A surface made largely of glycine-rich loops offers a binder few large side chains to grip. Much of its chemistry lies in backbone groups, small polar residues and scattered charges, whose hydrogen bonds to water must be replaced if they are buried. Such a site, on a bacterial PEP-CTERM sorting domain-containing protein, was the target for an 80-residue minibinder. All structures and binding outcomes described here were computed, not measured.

Target sequence: MRSFKQALMVGIALTALAAGGAQAASYSVSVITGLSGGSGFDTLSTPPAFSGSTASASFTYNGSLSFNNSAPQNNPSNPPGDLNSSFGFSAANVSAYSGSGTVTYQGTQVANFGTLAGFLSSSGSVAGYGYGSWYNISLGNLAAGTSLTITHDDGISLYRNGTRVAGGVSGPTSVVTDTFNNLAAGTYTLYYSRQNGTPSVLQVAVPEPASLALFGAGLLGLGYVRRRRTDKAA

Starting binder sequence: MEYELEYKNGKARLLKDGEVIMAFQGEELPIKIEKFKKIVKKLKPNSPGSKQYRIALKNFEKGLKTGKDIPKKKFKPKDA

Backbone model:
Amino acid sequence: MRSFKQALMVGIALTALAAGGAQAASYSVSVITGLSGGSGFDTLSTPPAFSGSTASASFTYNGSLSFNNSAPQNNPSNPPGDLNSSFGFSAANVSAYSGSGTVTYQGTQVANFGTLAGFLSSSGSVAGYGYGSWYNISLGNLAAGTSLTITHDDGISLYRNGTRVAGGVSGPTSVVTDTFNNLAAGTYTLYYSRQNGTPSVLQVAVPEPASLALFGAGLLGLGYVRRRRTDKAA
Amino acid sequence: MEYELEYKNGKARLLKDGEVIMAFQGEELPIKIEKFKKIVKKLKPNSPGSKQYRIALKNFEKGLKTGKDIPKKKFKPKDA
């Protein structure tokens, strides 16, 4: 009976801390989608030179930065494409949407950002690096000592206060993982690209704050002390 | 600007001034190199970026074919 109540109390406390952290899971995002000229591009703070008309949008993303689309490149319902809805955007996790523009690739309109529904039905990239998307994602203020672990396909770049942080892979990739350790305090922006169809991946993980780790270690230590007292009494 | 090629432990990397700008690895490695080859074939001769990509492709194909690590190589493209 006591272990059930303690597990419930720990579960409630961890849920409350996670809920507090969920307030930081709101990101300002802007995206530019267009023809890339066939060679792909580096994902830097300056948008790449697209080789034609573009579609662009800005919005608030509400959720974890956890995107992964491994669907087949040629979707019969919207070929060819790596759809924004399949990547992980939805009407439920996107708010304050503002967008415009269309892109035609090889005779087919593959993007129409005039509405959120259009954006969600638009392709973010196509195999072969001829059509892709460049993202600007505001991570907000990060405390000194923060580590970021980013799994991505294609490229990323991280910027602190407008200056590039060394590391990551800015151009074409397979699925790779990069870690930025012991970051300085500052305002961070993540740039990301989808430029070769699926798989397209962006997964950003931040180790739990030291206070949560210390809290969890304290709970484990308390359980250990209780078990030892019980054993000795036996 | 200075480029570096790295093919080590089945991981293909191209660096520009010490920063990694291309990276292929894992089960996707052969497919990514093949797609890269198709793209390099479409680049205009002597266009910006074409020389370092042709050099990188040759290095990656050698690593894939042999299955062996290739010594790091630094270079500056003549007309990059």

In the starting model, the binder's third strand lay along the target from Gly167 to Ser174, and its first helix reached the target's Asp153 and neighboring loops. Each mutant carried one or two swaps in the binder and was compared with the current lead, the best design up to that point, from which it was made.

## Mutant 1: positions 20 and 28

Valine 20 to isoleucine and glutamate 28 to isoleucine together placed the mutant far below the starting design in predicted binding. Val20 had rested against the target's Val169 and shared a backbone hydrogen bond with its Ser170. Glu28 had contacted the target's Ser174 and Pro199, close to the like charge of Asp153. Removing that repulsion might have seemed useful, but the mutant could not be placed reliably on the target, and neither swap could be blamed alone. Both were dropped.

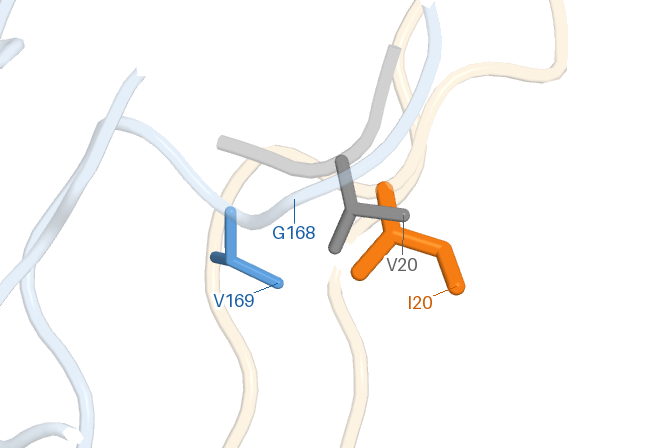
Valine 20 to isoleucine beside the target's Gly168 and Val169, with the old side chain gray, the new one orange and target residues blue. Throughout, dashed lines are the polar contacts of just the one model drawn; the text goes by what most predictions agree on, which may be fewer bonds.

## Mutant 2: position 25

Judged against the starting design, glutamine 25 to leucine conferred greatly diminished predicted binding. Gln25, in the loop after the third strand, had leaned on the target's Val176 and hydrogen-bonded through its backbone to Ser174. Leucine could in principle suit a valine neighbor, but no dependable complex emerged. This loop may need a polar side chain, and glutamine was retained.

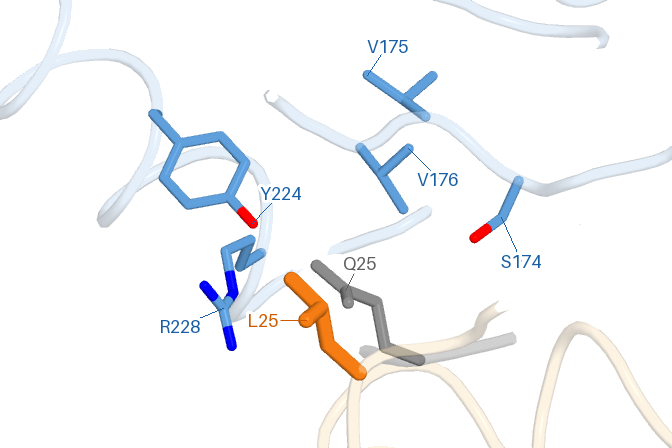
Glutamine 25 to leucine, with the target's Ser174, Val175 and Val176.

## Mutant 3: positions 19 and 32

With glutamate 19 to glutamine and lysine 32 to arginine, predicted binding worsened. On the strand, Glu19 had hydrogen-bonded to the backbone of the target's Gly167. On the helix, Lys32 had formed a salt bridge with the target's Asp153, bonded to the Thr173 backbone and lain against Thr173 and Ser174. Arginine keeps the charge, but its broader tip may fit that niche poorly. The mutant's placement was too uncertain to confirm this or apportion the loss, and neither swap was kept.

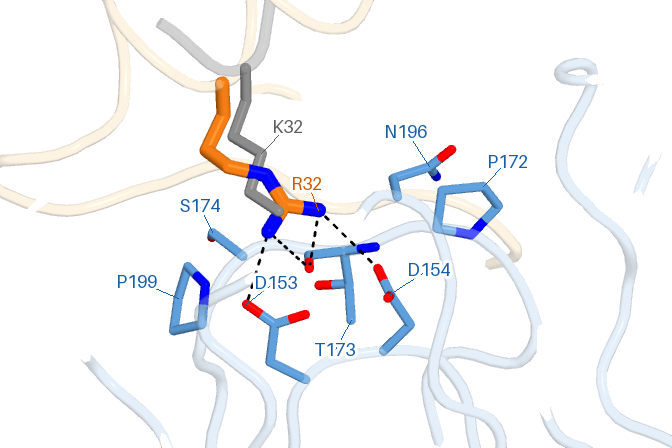
Lysine 32 to arginine among the target's Asp153, Thr173 and Ser174.

## Mutant 4: position 25

Glutamine 25 to phenylalanine was evaluated for its effect on binding, and the prediction was unfavorable. No well-defined arrangement replaced the one in which Gln25 had met the target's Ser174 and Val176. An aromatic and an aliphatic side chain had now both fared poorly here, suggesting that added hydrophobicity did not suit the loop. The starting design remained the current lead.

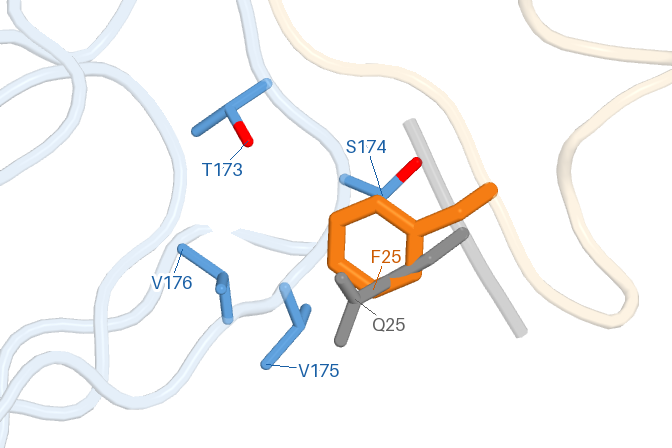
Glutamine 25 to phenylalanine alongside the target's Thr173 through Val176.

## Mutant 5: position 20

On changing valine 20 to asparagine, predicted binding went up. Asn20 touched the target's Val169 and made the backbone hydrogen bond with Ser170, just as valine had, so the contacts did not explain the gain. One possibility is that a partly exposed position was better served by a polar side chain. This mutant became the current lead.

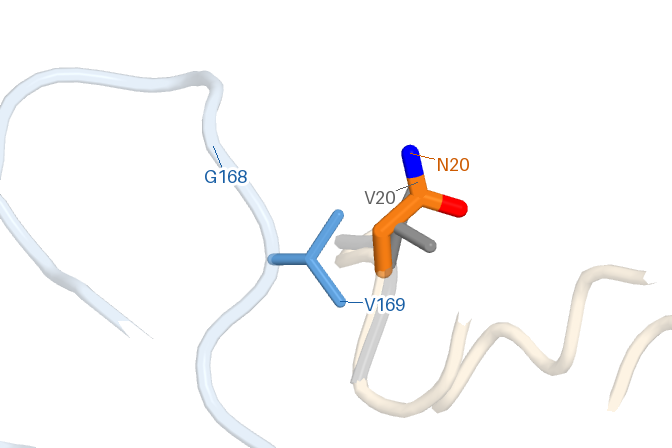
Valine 20 to asparagine next to the target's Gly168 and Val169.

## Mutant 6: positions 20 and 21

The prediction for asparagine 20 to phenylalanine with isoleucine 21 to methionine placed the pair far below the current lead. These adjacent strand residues had made backbone hydrogen bonds with the target's Ser170 and Gly171, respectively, and the mutant had no trustworthy binding mode. A bulky ring near the target's Val169 could have disturbed the pairing, as could losing the strand-favoring branch of Ile21. Both swaps were discarded.

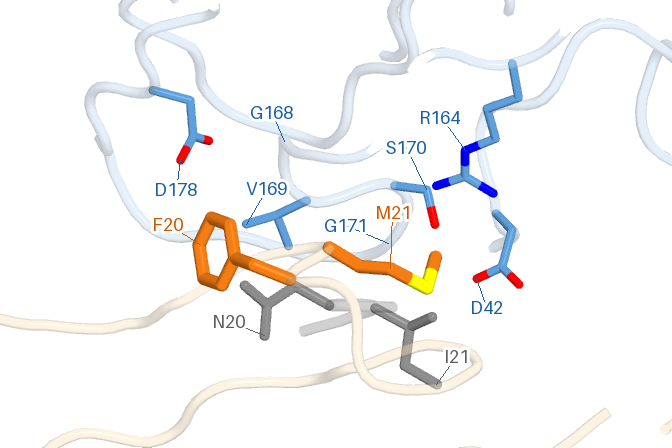
Asparagine 20 to phenylalanine and isoleucine 21 to methionine, overlaid on the earlier design's pose near the target's Val169, Ser170 and Gly171.

## Mutant 7: positions 20 and 50

Relative to the current lead, asparagine 20 to valine with serine 50 to glycine conferred diminished binding in the model. Val20 kept the same contacts with the target's Val169 and Ser170, while position 50, in the second helix, had no lasting target contact in either form. The decline agreed with the earlier preference for asparagine over valine, although glycine may also have loosened the helix. Asn20 and Ser50 stayed.

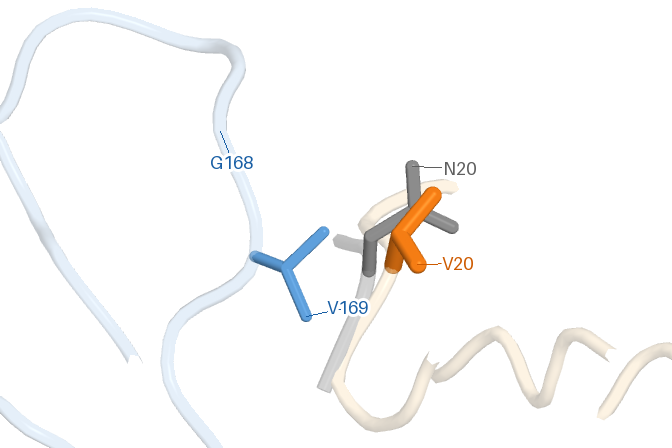
Asparagine 20 to valine, with the target's Gly168 and Val169.

## Mutant 8: position 20

Computed binding with asparagine 20 to lysine improved. Lys20 preserved the contact with the target's Val169 and the backbone bond with Ser170, and it added a salt bridge to Asp178 on a target strand. That bridge probably explained the gain, since lysine can lay its hydrocarbon stem against a valine while its charged tip reaches a more distant carboxylate. Lys20 was carried forward in the new lead.

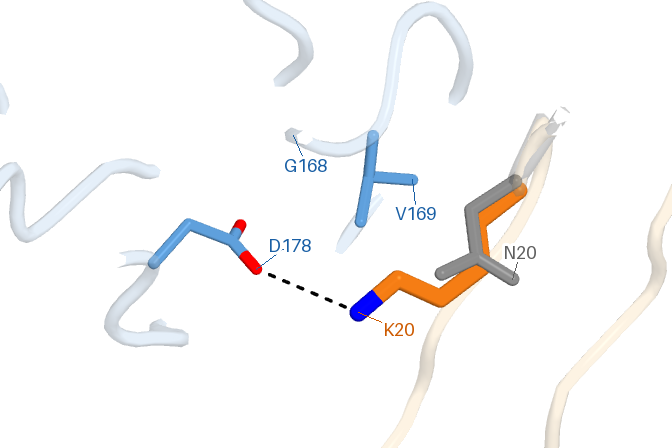
Asparagine 20 to lysine, with the target's Gly168, Val169 and Asp178.

## Mutant 9: position 23

When alanine 23 to leucine was evaluated, the predicted effect on binding was strongly unfavorable. Ala23 had tucked against the target's Val169 while its backbone hydrogen-bonded to those of Pro172 and Ser174. The mutant found no convincing position on the target. Closely paired backbones leave little room, and leucine plausibly forced them apart. Alanine was retained.

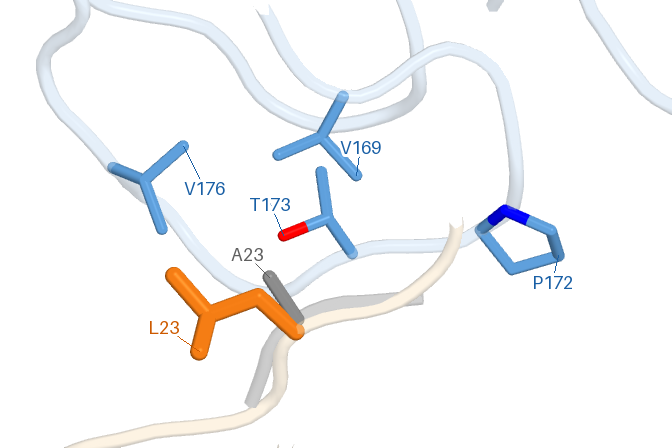
Alanine 23 to leucine amid the target's Val169, Pro172, Thr173 and Val176.

## Mutant 10: position 34

After the swap of glutamate 34 to phenylalanine, expected binding went down sharply. Glu34, in the first helix, had made no persistent contact with the target, so lost contacts could not explain why the complex became ill-defined. Replacing a charge with an aromatic ring may have affected the binder's own fold or surface. The swap was rejected.

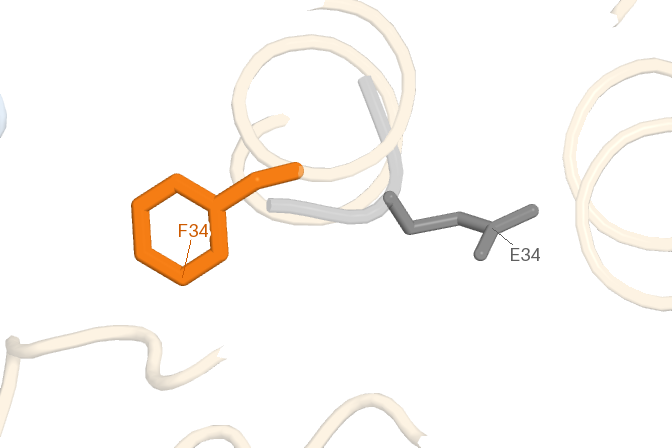
Glutamate 34 to phenylalanine, with no target residue near enough to be drawn.

## Mutant 11: positions 35 and 39

Lysine 35 to arginine and isoleucine 39 to leucine placed the mutant above the current lead in predicted binding. Both lay in the first helix. Lys35 had engaged only the target's Asn196, whereas Arg35 lay against Ala127, Tyr129 and Asn196 and hydrogen-bonded to the backbones of Asn196 and Thr198. Ile39 had touched the target's Ser39 and Gly128 in the current lead, while Leu39 settled against Tyr129.

Arginine's flat, donor-rich guanidinium group suits a site with backbone carbonyls and an aromatic ring, and leucine offers that ring a nonpolar partner. Their contributions were not separated, and both swaps passed into the new lead.

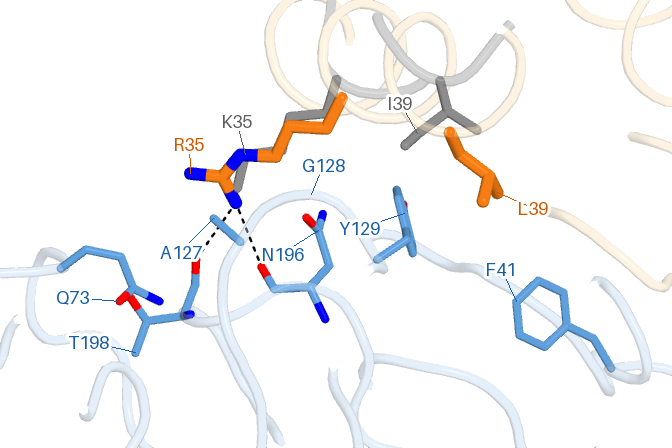
Lysine 35 to arginine and isoleucine 39 to leucine, with the target's Ala127, Tyr129, Asn196 and Thr198.

## Mutant 12: position 39

Judged against the current lead, leucine 39 to phenylalanine conferred essentially no change in predicted binding. Phe39 kept the contact with the target's Tyr129 and also reached its Ser39 and Gly40. The position evidently had room for a larger hydrophobic group, but touching more of the loops brought no clear benefit. Leu39 was kept.

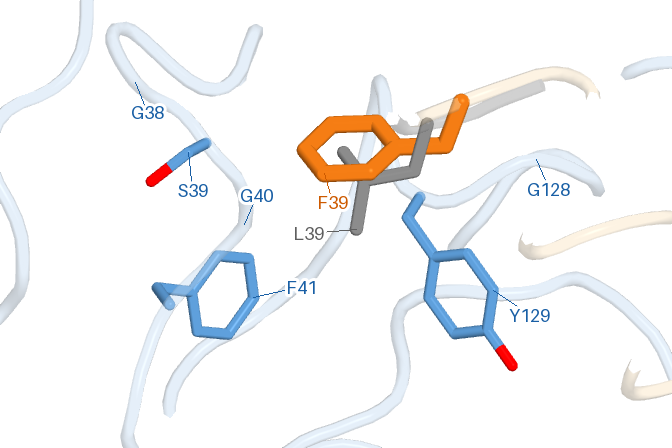
Leucine 39 to phenylalanine near the target's Ser39, Gly40 and Tyr129.

## Mutant 13: position 19

Modelled binding with glutamate 19 to glutamine worsened. Like glutamate, Gln19 rested on the target's Ala166 and hydrogen-bonded to the Gly167 backbone, but the neighboring Lys20 lost its salt bridge to the target's Asp178. The negative charge may therefore have helped to position this end of the strand, an effect that the residue's own contacts did not reveal. Glu19 stayed.

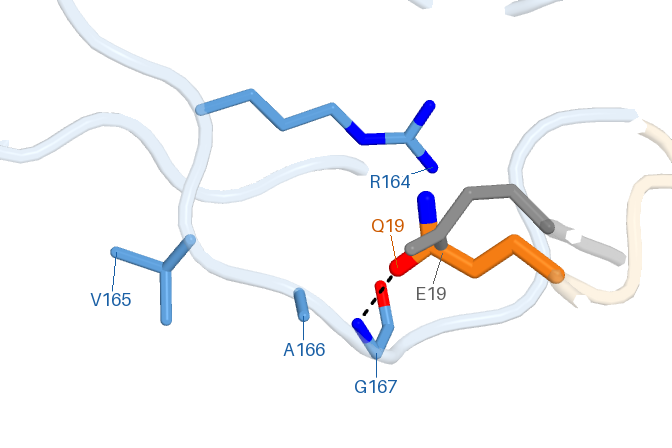
Glutamate 19 to glutamine beside the target's Arg164, Ala166 and Gly167.

## Mutant 14: positions 34 and 38

Glutamate 34 to phenylalanine was evaluated together with lysine 38 to histidine, and the binding prediction was strongly unfavorable. Neither original helix residue had held a stable contact with the target, yet the mutant's orientation was left unresolved. Phe34 alone had already caused a large decline and could have accounted for this one, leaving the effect of His38 unknown. Neither was adopted.

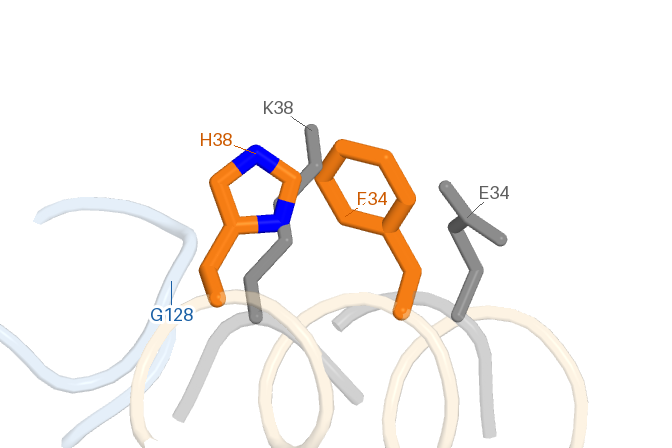
Glutamate 34 to phenylalanine and lysine 38 to histidine, overlaid on the earlier design's pose with the target's Gly128.

## Mutant 15: position 19

With glutamate 19 to lysine, predicted binding went down steeply. Glu19 had met the target's Ala166 and Gly167, but no reliable contacts could be assigned to Lys19. Reversing the charge cost more than neutralizing it had, consistent with a preference for an acid here, perhaps because the target's Arg164 lay nearby. The current lead was unchanged.

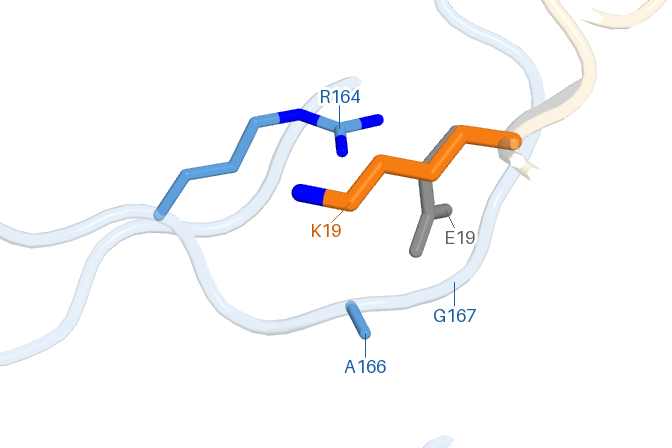
Glutamate 19 to lysine, overlaid on the earlier design's pose with the target's Arg164, Ala166 and Gly167.

## Mutant 16: positions 21 and 42

The prediction for isoleucine 21 to valine with lysine 42 to asparagine placed the mutant about level with the current lead. Val21, also a β-branched residue suited to strands, maintained the backbone hydrogen bond with the target's Gly171. In the first helix, Lys42 had only grazed the target's Gly128 and Gly130, and Asn42 just brushed its Gly38. Little changed at the interface, and the swaps were not carried forward.

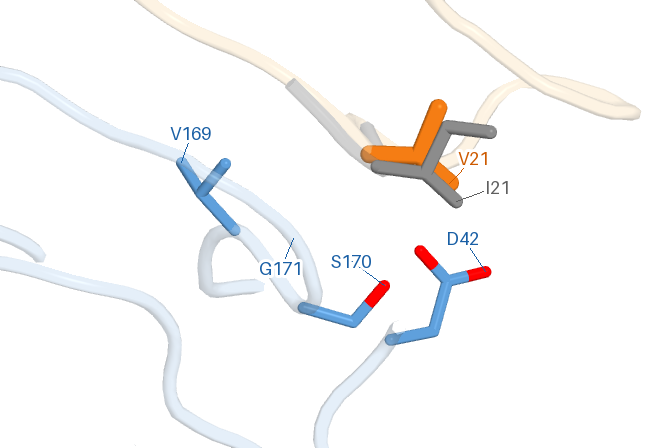
Isoleucine 21 to valine, with the target's Asp42, Val169, Ser170 and Gly171.

## The resulting design and the target's preferences

The best design overall was mutant 11, which differed from the start by valine 20 to lysine, lysine 35 to arginine and isoleucine 39 to leucine. Its predicted binding was far better than that of the starting design, and its interface was modelled with confidence.

Final binder sequence: MEYELEYKNGKARLLKDGEKIMAFQGEELPIKIERFKKLVKKLKPNSPGSKQYRIALKNFEKGLKTGKDIPKKKFKPKDA

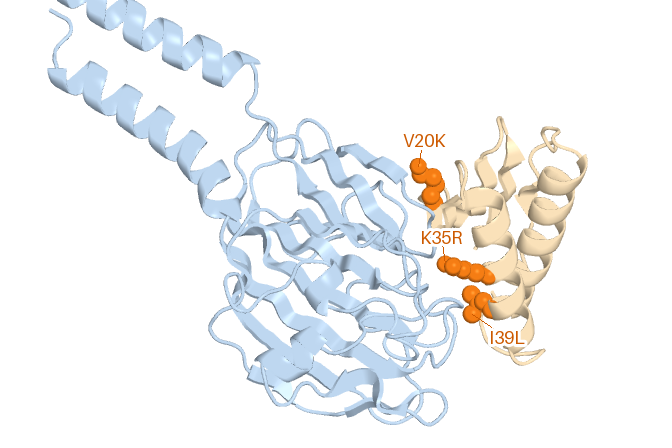
The whole final complex, with the target pale blue, the binder pale orange and the side chains that differ from the start as orange spheres.

The predictions favored a binder whose residues 19 to 25 followed the target from Ala166 to Val176, held largely by backbone hydrogen bonds, with Met22 and Phe24 covering the target's Pro172. Along this stretch they favored an acid at 19, a lysine at 20 able to reach the target's Asp178, a small side chain at 23 and polar glutamine at 25. Either isoleucine or valine appeared acceptable at 21.

On the helix, the favored design kept Lys32 at the target's Asp153 and Glu28 against its Pro199, although both were changed only in double mutants. It combined Arg35, bonding to the target's Asn196 and Thr198 backbones, with a hydrophobic residue at 39 against Tyr129, where leucine and phenylalanine served about equally. The predictions argued against removing or reversing the charge at 19, placing leucine's bulk at 23, and introducing large hydrophobic residues at 25 or 34, even though position 34 made no lasting contact with the target.